# Nanobody swaps against a putative Se/S carrier protein-like domain

The target is a bacterial putative Se/S carrier protein-like domain-containing protein.

Target sequence: METAEYSVVLFYSTSNALQAEKLFKKTGVAIKLIPVPRQLSSDCGICLRFDRPDEPSVKAILEKKQIEIQGIHPI

Starting nanobody, numbered sequentially along the chain: QVQLQESGGGLVQPGGSLRLSCAASGSINSNYTVGWYRQPPGKQREWVATITIDGDEFYADSVKGRFAISRDNAKNTVYLQMNDLKPEDTAVYYCNASRGGVKSWGQGTQVTVSS

In silico complex, binder last:
């Protein structure tokens, strides 16, 4: 498939986003901090992009480590 | 560069148990995060469990409470203990090891849970 399918995690704060980035780098999940896409909004201007098939692991990891998020959205 | 070999797969009845092993040719202990994945027949590969370099364990909801991931540093091996196996657990199981963006995958081991 020529088009990558991504989703993003939205956060309430930059501190939460950076905490999540450090966590996911330990887990082997491919992630990238990016600016929040214009069609979305959040309380902070950065979000964590991940490959959409990885959503189950992303959710489980965020949940276990109790990182508060605003939501997860396809982009 | 680490090389990985899965073993422990086989045919088992529902409710049975298997222990999968992910053995490495190099050290995967505190230097690598190890994950187990599976590919059911006709489906995409899905995440099962992860053990991080810090020893944190994470599980997919579908296996939580039934599967346990562990690491034996002396044997340079990561295990996946699979209990209360169900037909939907039938898949080829793969381990991978990752560090700093570098990933190594094993060849896979078949687990079949026949009703």
């Amino acid at each position: 498939m020529e088009t990558a399918e991504y989703s993003v995690v939205l956060f309430y704060s930059t501190s939460n986003a950076l905490q999540a980035e450090k966590l996911f780098k330990k887990t082997g999940v491919a992630i990238k901090l990016i600016p929040v896409p214009r069609q979305l909004s959040s309380d902070c201007g950065i979000c964590l992009r991940f490959d959409r098939p990885d959503e189950p692991s992303v959710k489980a990891i965020l949940e276990k480590k109790q990182i508060e998020i605003q939501g997860i959205h396809p982009i | 560069q680490v090389q990985l070999q899965e073993s422990g797969g086989g045919l088992v009845q529902p409710g049975g148990s298997l222990r999968l092993s992910c053995a490495a040719s190099g050290s995967i202990n505190s230097n690598y995060t190890v994950g187990w994945y599976r590919q059911p027949p006709g489906k995409q590969r899905e995440w099962v469990a992860t053990i991080t370099i810090d020893g944190d364990e994470f599980y997919a909801d579908s296996v939580k409470g039934r599967f346990a991931i562990s690491r034996d540093n002396a044997k340079n091996t990561v295990y996946l203990q699979m209990n209360d196996l169900k037909p939907e657990d039938t898949a080829v199981y793969y381990c991978n090891a990752s560090r700093g963006g570098v990933k190594s995958w094993g060849q896979g081991t078949q687990v079949t849970v026949s009703s």

All structures and binding effects here are computed estimates that experiments would have to confirm.

## Trial 1: D56->T

Swapping the binder's CDR2 residue D56->T is expected to reduce affinity sharply. In the starting design, our first baseline, D56 lies against the target's helical K65 and forms a salt bridge with it. The threonine variant cannot be placed reliably on the target. Threonine is uncharged, so losing the charge pairing is a likely cause.

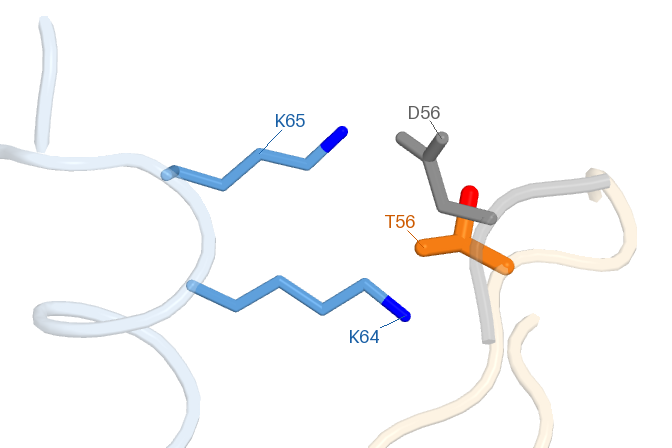
D56->T near target K64 and K65, with the old side chain gray, the new one orange and target residues blue. Only one of the repeated predictions is pictured each time, with dashes for its possible hydrogen bonds; a bond that most other predictions lack is treated as absent in the text.

## Trial 2: F58->W

F58->W, also in CDR2, is strongly disfavored by the calculation. The baseline phenylalanine rests on target I61, K64 and K65, where isoleucine and the lysines' hydrocarbon stems offer a nonpolar surface. Tryptophan yields no dependable pose, perhaps because its double ring is too bulky.

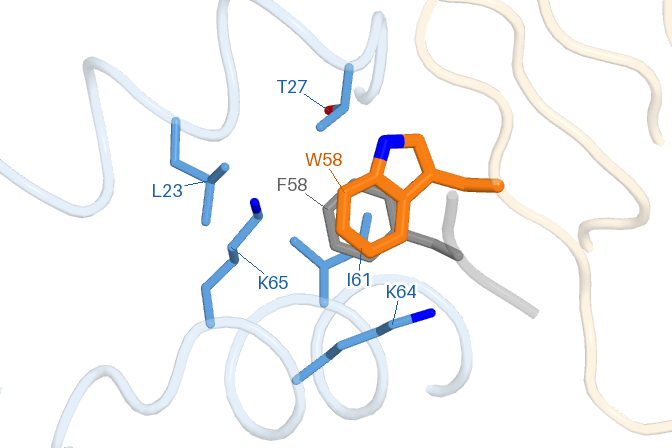
F58->W with target L23, T27, I61, K64 and K65.

## Trial 3: F58->M

With F58->M, the nanobody is predicted to bind more weakly. The ring's contacts with target I61, K64 and K65 give way to an uncertain binding arrangement. Methionine is nonpolar but slender and flexible, so hydrophobicity alone seems insufficient here.

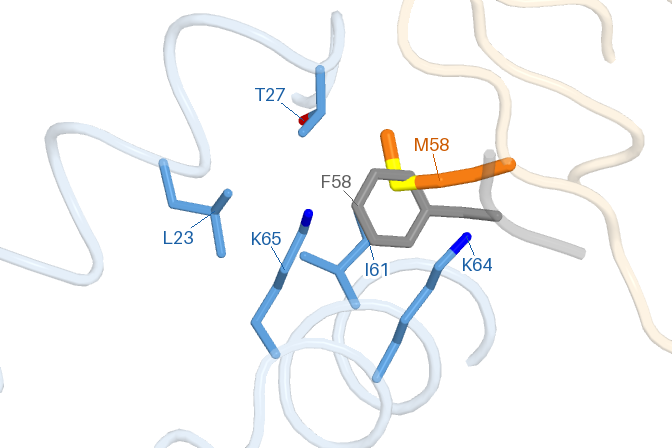
F58->M with target L23, T27, I61, K64 and K65.

## Trial 4: T50->N and Y59->F

Together, the CDR2 swaps T50->N and Y59->F are predicted to destabilize the complex. Before and after, binder position 50 only grazes target T27, and position 59 only grazes target A60. Binder T52 gains packing against target K26. These contacts do not explain the loss, and neither swap can be blamed individually.

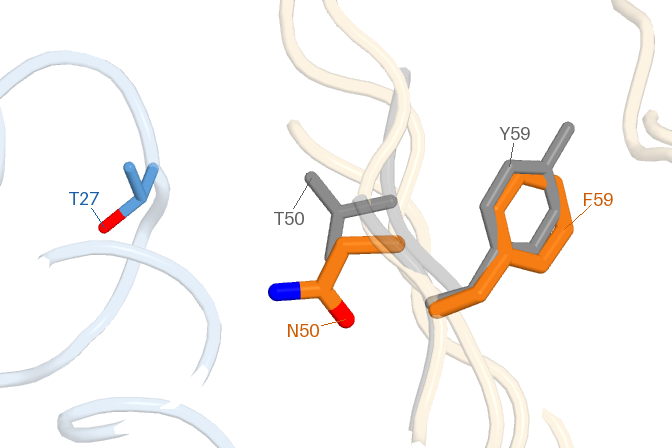
T50->N and Y59->F with target T27.

## Trial 5: F58->L

F58->L leaves predicted affinity about the same, so the baseline keeps phenylalanine. Leucine holds on to target I61 and K64 but trades K65 for A60, and the nanobody shifts. Binder T33 stops packing on target T27 and moves its hydrogen bond from the K26 backbone to that of T27. Binder I53 gains packing and a backbone hydrogen bond with T27, while binder D54 loses its salt bridge to K26. A branched nonpolar side chain seems workable, with gains and losses roughly cancelling.

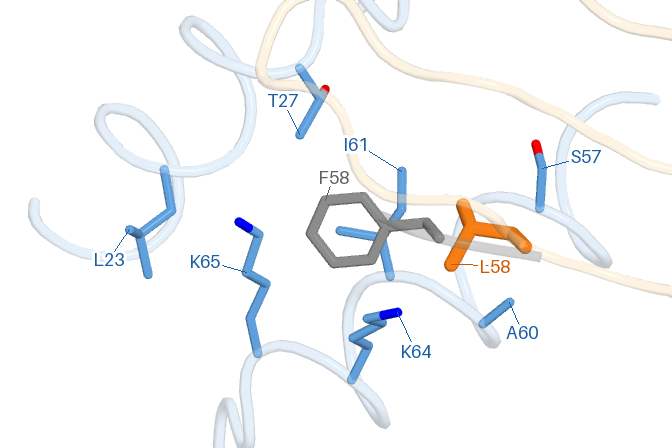
F58->L with target L23, T27, S57, A60, I61, K64 and K65.

## Trial 6: D54->S and F58->Y

The calculation disfavors the CDR2 pair D54->S and F58->Y. Serine gives up the aspartate's salt bridge to target K26 and finds no lasting contact. Tyrosine still covers target I61 and K64 but no longer K65, and binder T33 gains a hydrogen bond to the target's T27 backbone. The missing charge, the added ring hydroxyl or both could be responsible.

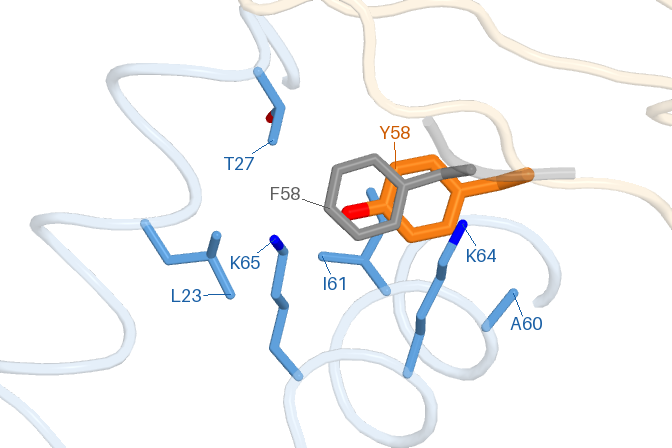
F58->Y with target L23, T27, A60, I61, K64 and K65.

## Trial 7: D54->R and F58->W

Combining D54->R with F58->W in the binder is predicted to destabilize the complex greatly. No reliable pose emerges to replace the salt bridge to target K26 and the packing around I61. Arginine might repel K26, but tryptophan alone already incurs a large penalty, so the effect of reversing the charge is unresolved.

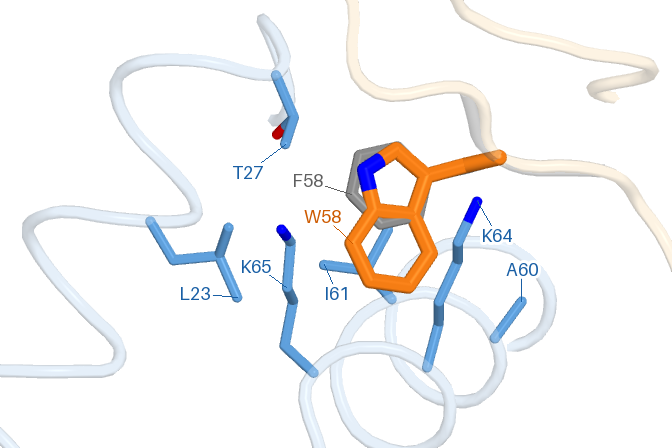
F58->W, with the variant laid onto the earlier design's pose, beside target L23, T27, A60, I61, K64 and K65.

## Trial 8: I53->T

I53->T in CDR2 is expected to enhance affinity, and it enters the baseline. Neither residue touches the target consistently, so contacts do not account for the gain. A smaller, more polar side chain may suit the loop's shape or its exposure to water.

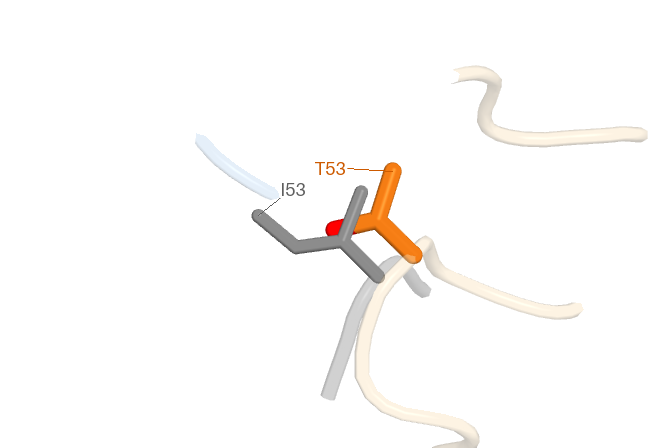
I53->T, with no target residue close enough to be drawn.

## Trial 9: S98->R

The CDR3 swap S98->R is predicted to bind more weakly than the new baseline and is not kept. Serine only brushes G28 in a target loop, whereas arginine packs against it and hydrogen-bonds to its backbone. The extra contact does not explain the decline, though confining a long charged side chain without an acidic partner may be costly.

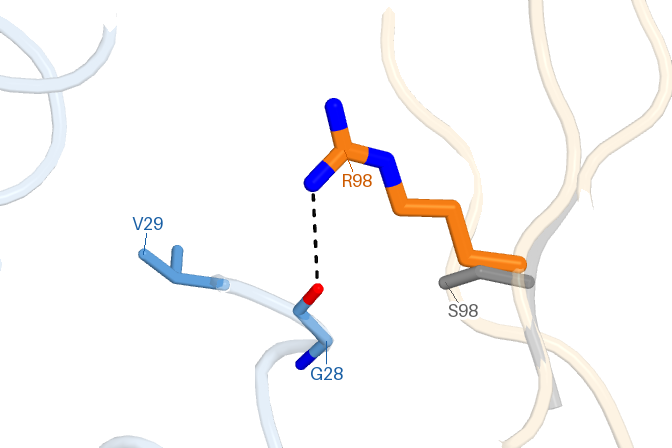
S98->R with target G28 and V29.

## Trial 10: E57->G

E57->G in CDR2 is expected to reduce affinity. The backbone hydrogen bond from this position to target K64 survives, and binder T52 gains packing on target K26. With that bond intact, the cause may be a floppier loop or less negative charge near the target's lysines.

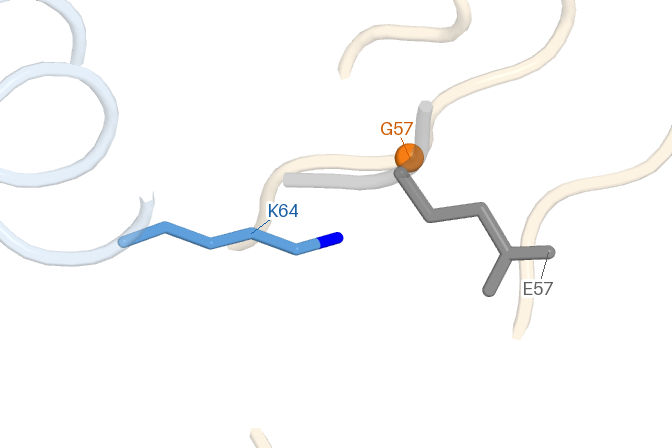
E57->G with target K64.

## Trial 11: T33->A and V34->F

The CDR1 pair T33->A and V34->F is predicted to stabilize the complex, and both swaps join T53 in the baseline. Alanine keeps the packing on target T27 but lacks the hydroxyl that bonded to the target's K26 backbone. Position 34 makes no sustained target contact with either side chain.

Meanwhile, binder T52 and T53 settle against K26, and T53 forms a backbone-to-backbone hydrogen bond with it. The CDR1 changes may let CDR2 sit closer, although neither is tested alone.

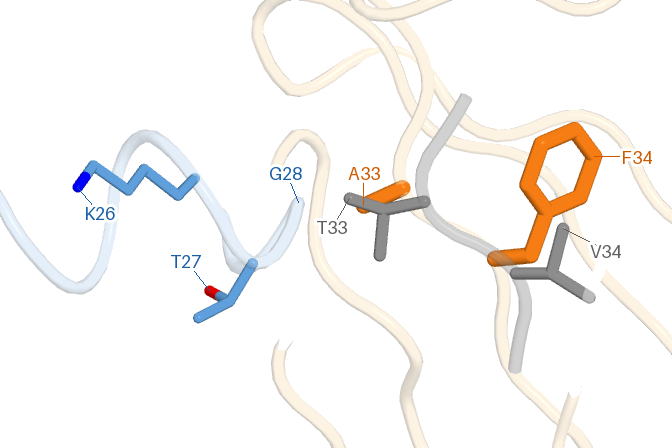
T33->A and V34->F with target K26, T27 and G28.

## Trial 12: F58->G

On this baseline, F58->G is predicted to bind far more weakly. Glycine removes the whole side chain that covers target I61, K64 and K65, and the pose becomes uncertain. That patch appears to need a substantial nonpolar partner.

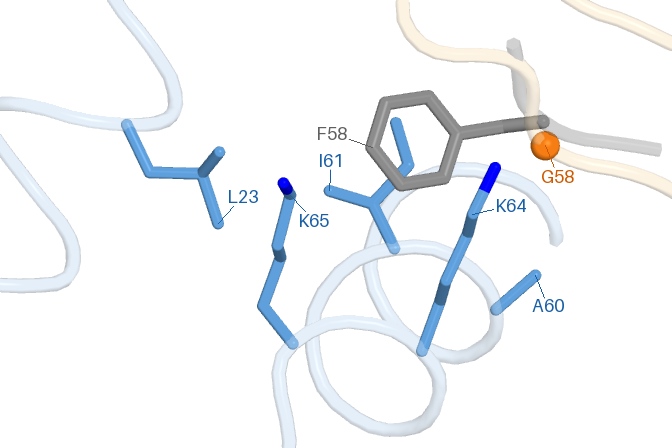
F58->G with target L23, A60, I61, K64 and K65.

## Trial 13: F58->N

A large drop in affinity is expected from F58->N. Asparagine keeps the contact with target I61 but loses K64 and K65. Binder D54 also stops packing on target K26, and a new salt bridge from binder D56 to target K64 does not compensate. A small polar amide is probably a poor cover for this nonpolar surface.

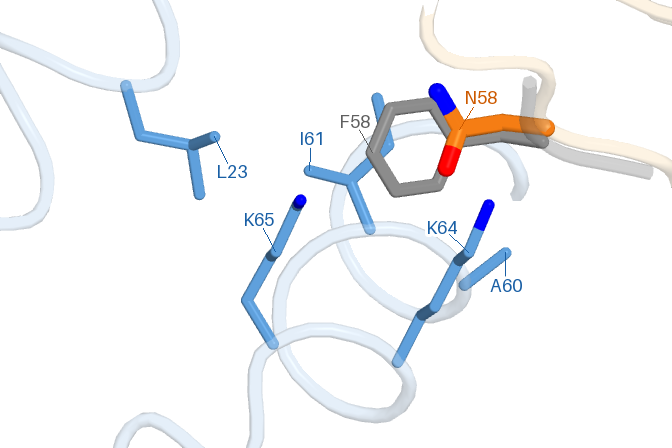
F58->N with target L23, A60, I61, K64 and K65.

## Trial 14: D54->Q

The binder swap D54->Q is disfavored by the calculation. Glutamine still lies against target K26 but cannot form the salt bridge, and the pose shifts. Binder A33 slides from target T27 to G28 and V29, and binder Y37 hydrogen-bonds to the target's own D54. Binder W47 loses target A60, and binder T52 loses K26. The aspartate's charge probably helps hold the baseline pose.

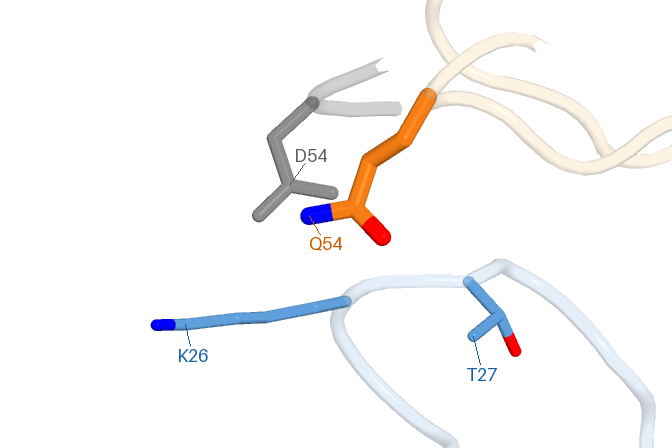
Binder D54->Q with target K26 and T27.

## Trial 15: S98->R

Applied to the baseline that now carries A33 and F34, S98->R is expected to enhance affinity and is carried forward. Serine already packs on target G28 here. Arginine keeps that contact and forms a salt bridge with target D54, which binder K103 gives up. Binder D56 also gains a salt bridge to target K64.

In trial 9, the same arginine has no such acidic partner. The CDR1 swaps may position it to reach one, showing how a swap's value can depend on the rest of the design.

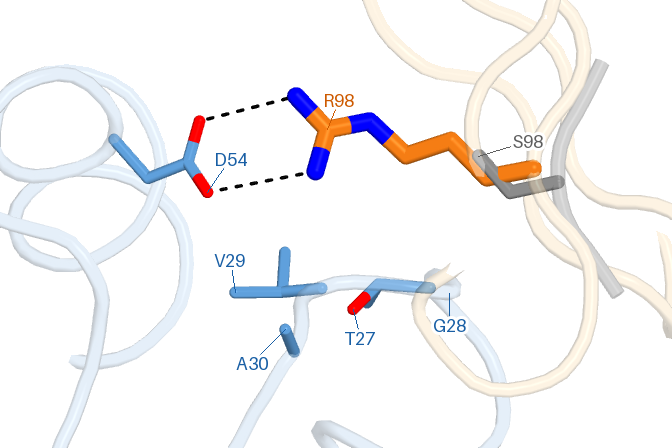
S98->R with target T27, G28, V29, A30 and D54.

## Trial 16: T52->R

T52->R in CDR2 is predicted to destabilize the complex severely, and the baseline stands. Like threonine, arginine packs on target K26 and T27, but it brings positive charge close to K26 and K65. Binder D54 also loses its packing on K26. Repulsion is the likely cause, perhaps with crowding.

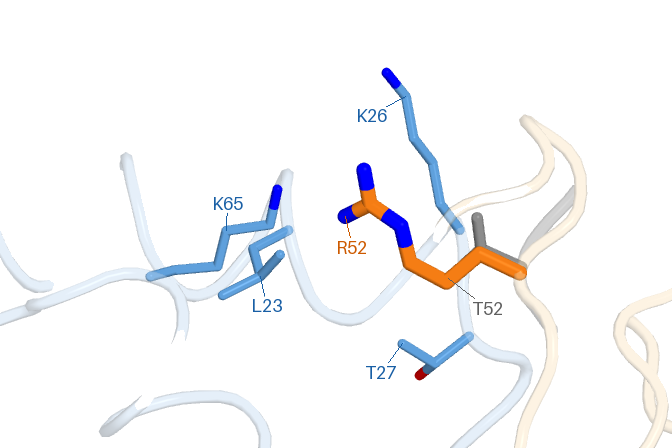
T52->R with target L23, K26, T27 and K65.

## The final design

The best design is that of trial 15, carrying T33->A, V34->F, I53->T and S98->R. It is predicted to bind much more tightly than the starting nanobody, with a confidently modelled interface.

Final sequence: QVQLQESGGGLVQPGGSLRLSCAASGSINSNYAFGWYRQPPGKQREWVATITTDGDEFYADSVKGRFAISRDNAKNTVYLQMNDLKPEDTAVYYCNARRGGVKSWGQGTQVTVSS

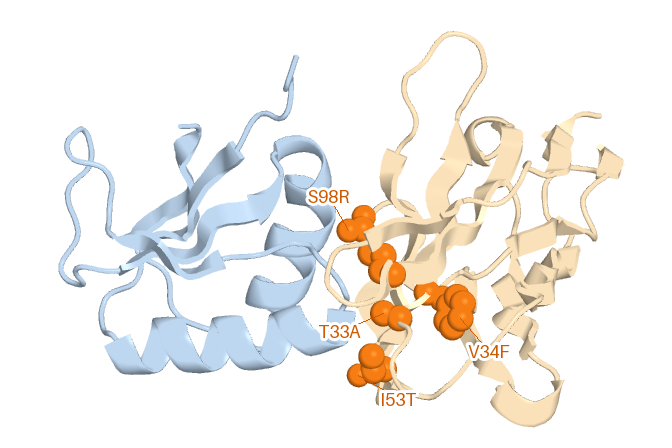
The final complex, with the target pale blue, the binder pale orange and side chains that differ from the start as orange spheres.

## What this target wants from a binder

The predictions favor an acidic CDR2 facing the target's helical lysines, with binder D54 paired to K26 and binder D56 to K64 and K65. Binder E57 bonds to K64 through its backbone and is preferred over glycine. Position 58 needs a well-fitting nonpolar side chain over target I61, K64 and K65: phenylalanine, or leucine with a shifted pose. Framework W47, never swapped, covers target P56, S57 and A60.

Around target K26 and T27, the calculation favors compact residues: binder T52, T53 and A33, the last together with F34. In CDR3, G101 makes a backbone hydrogen bond to target G28, and R98 is favored where it can reach target D54.

The changes to avoid, by these predictions, are arginine at binder position 52, loss of the acids at 54 and 56, and tryptophan, methionine, asparagine or glycine at 58.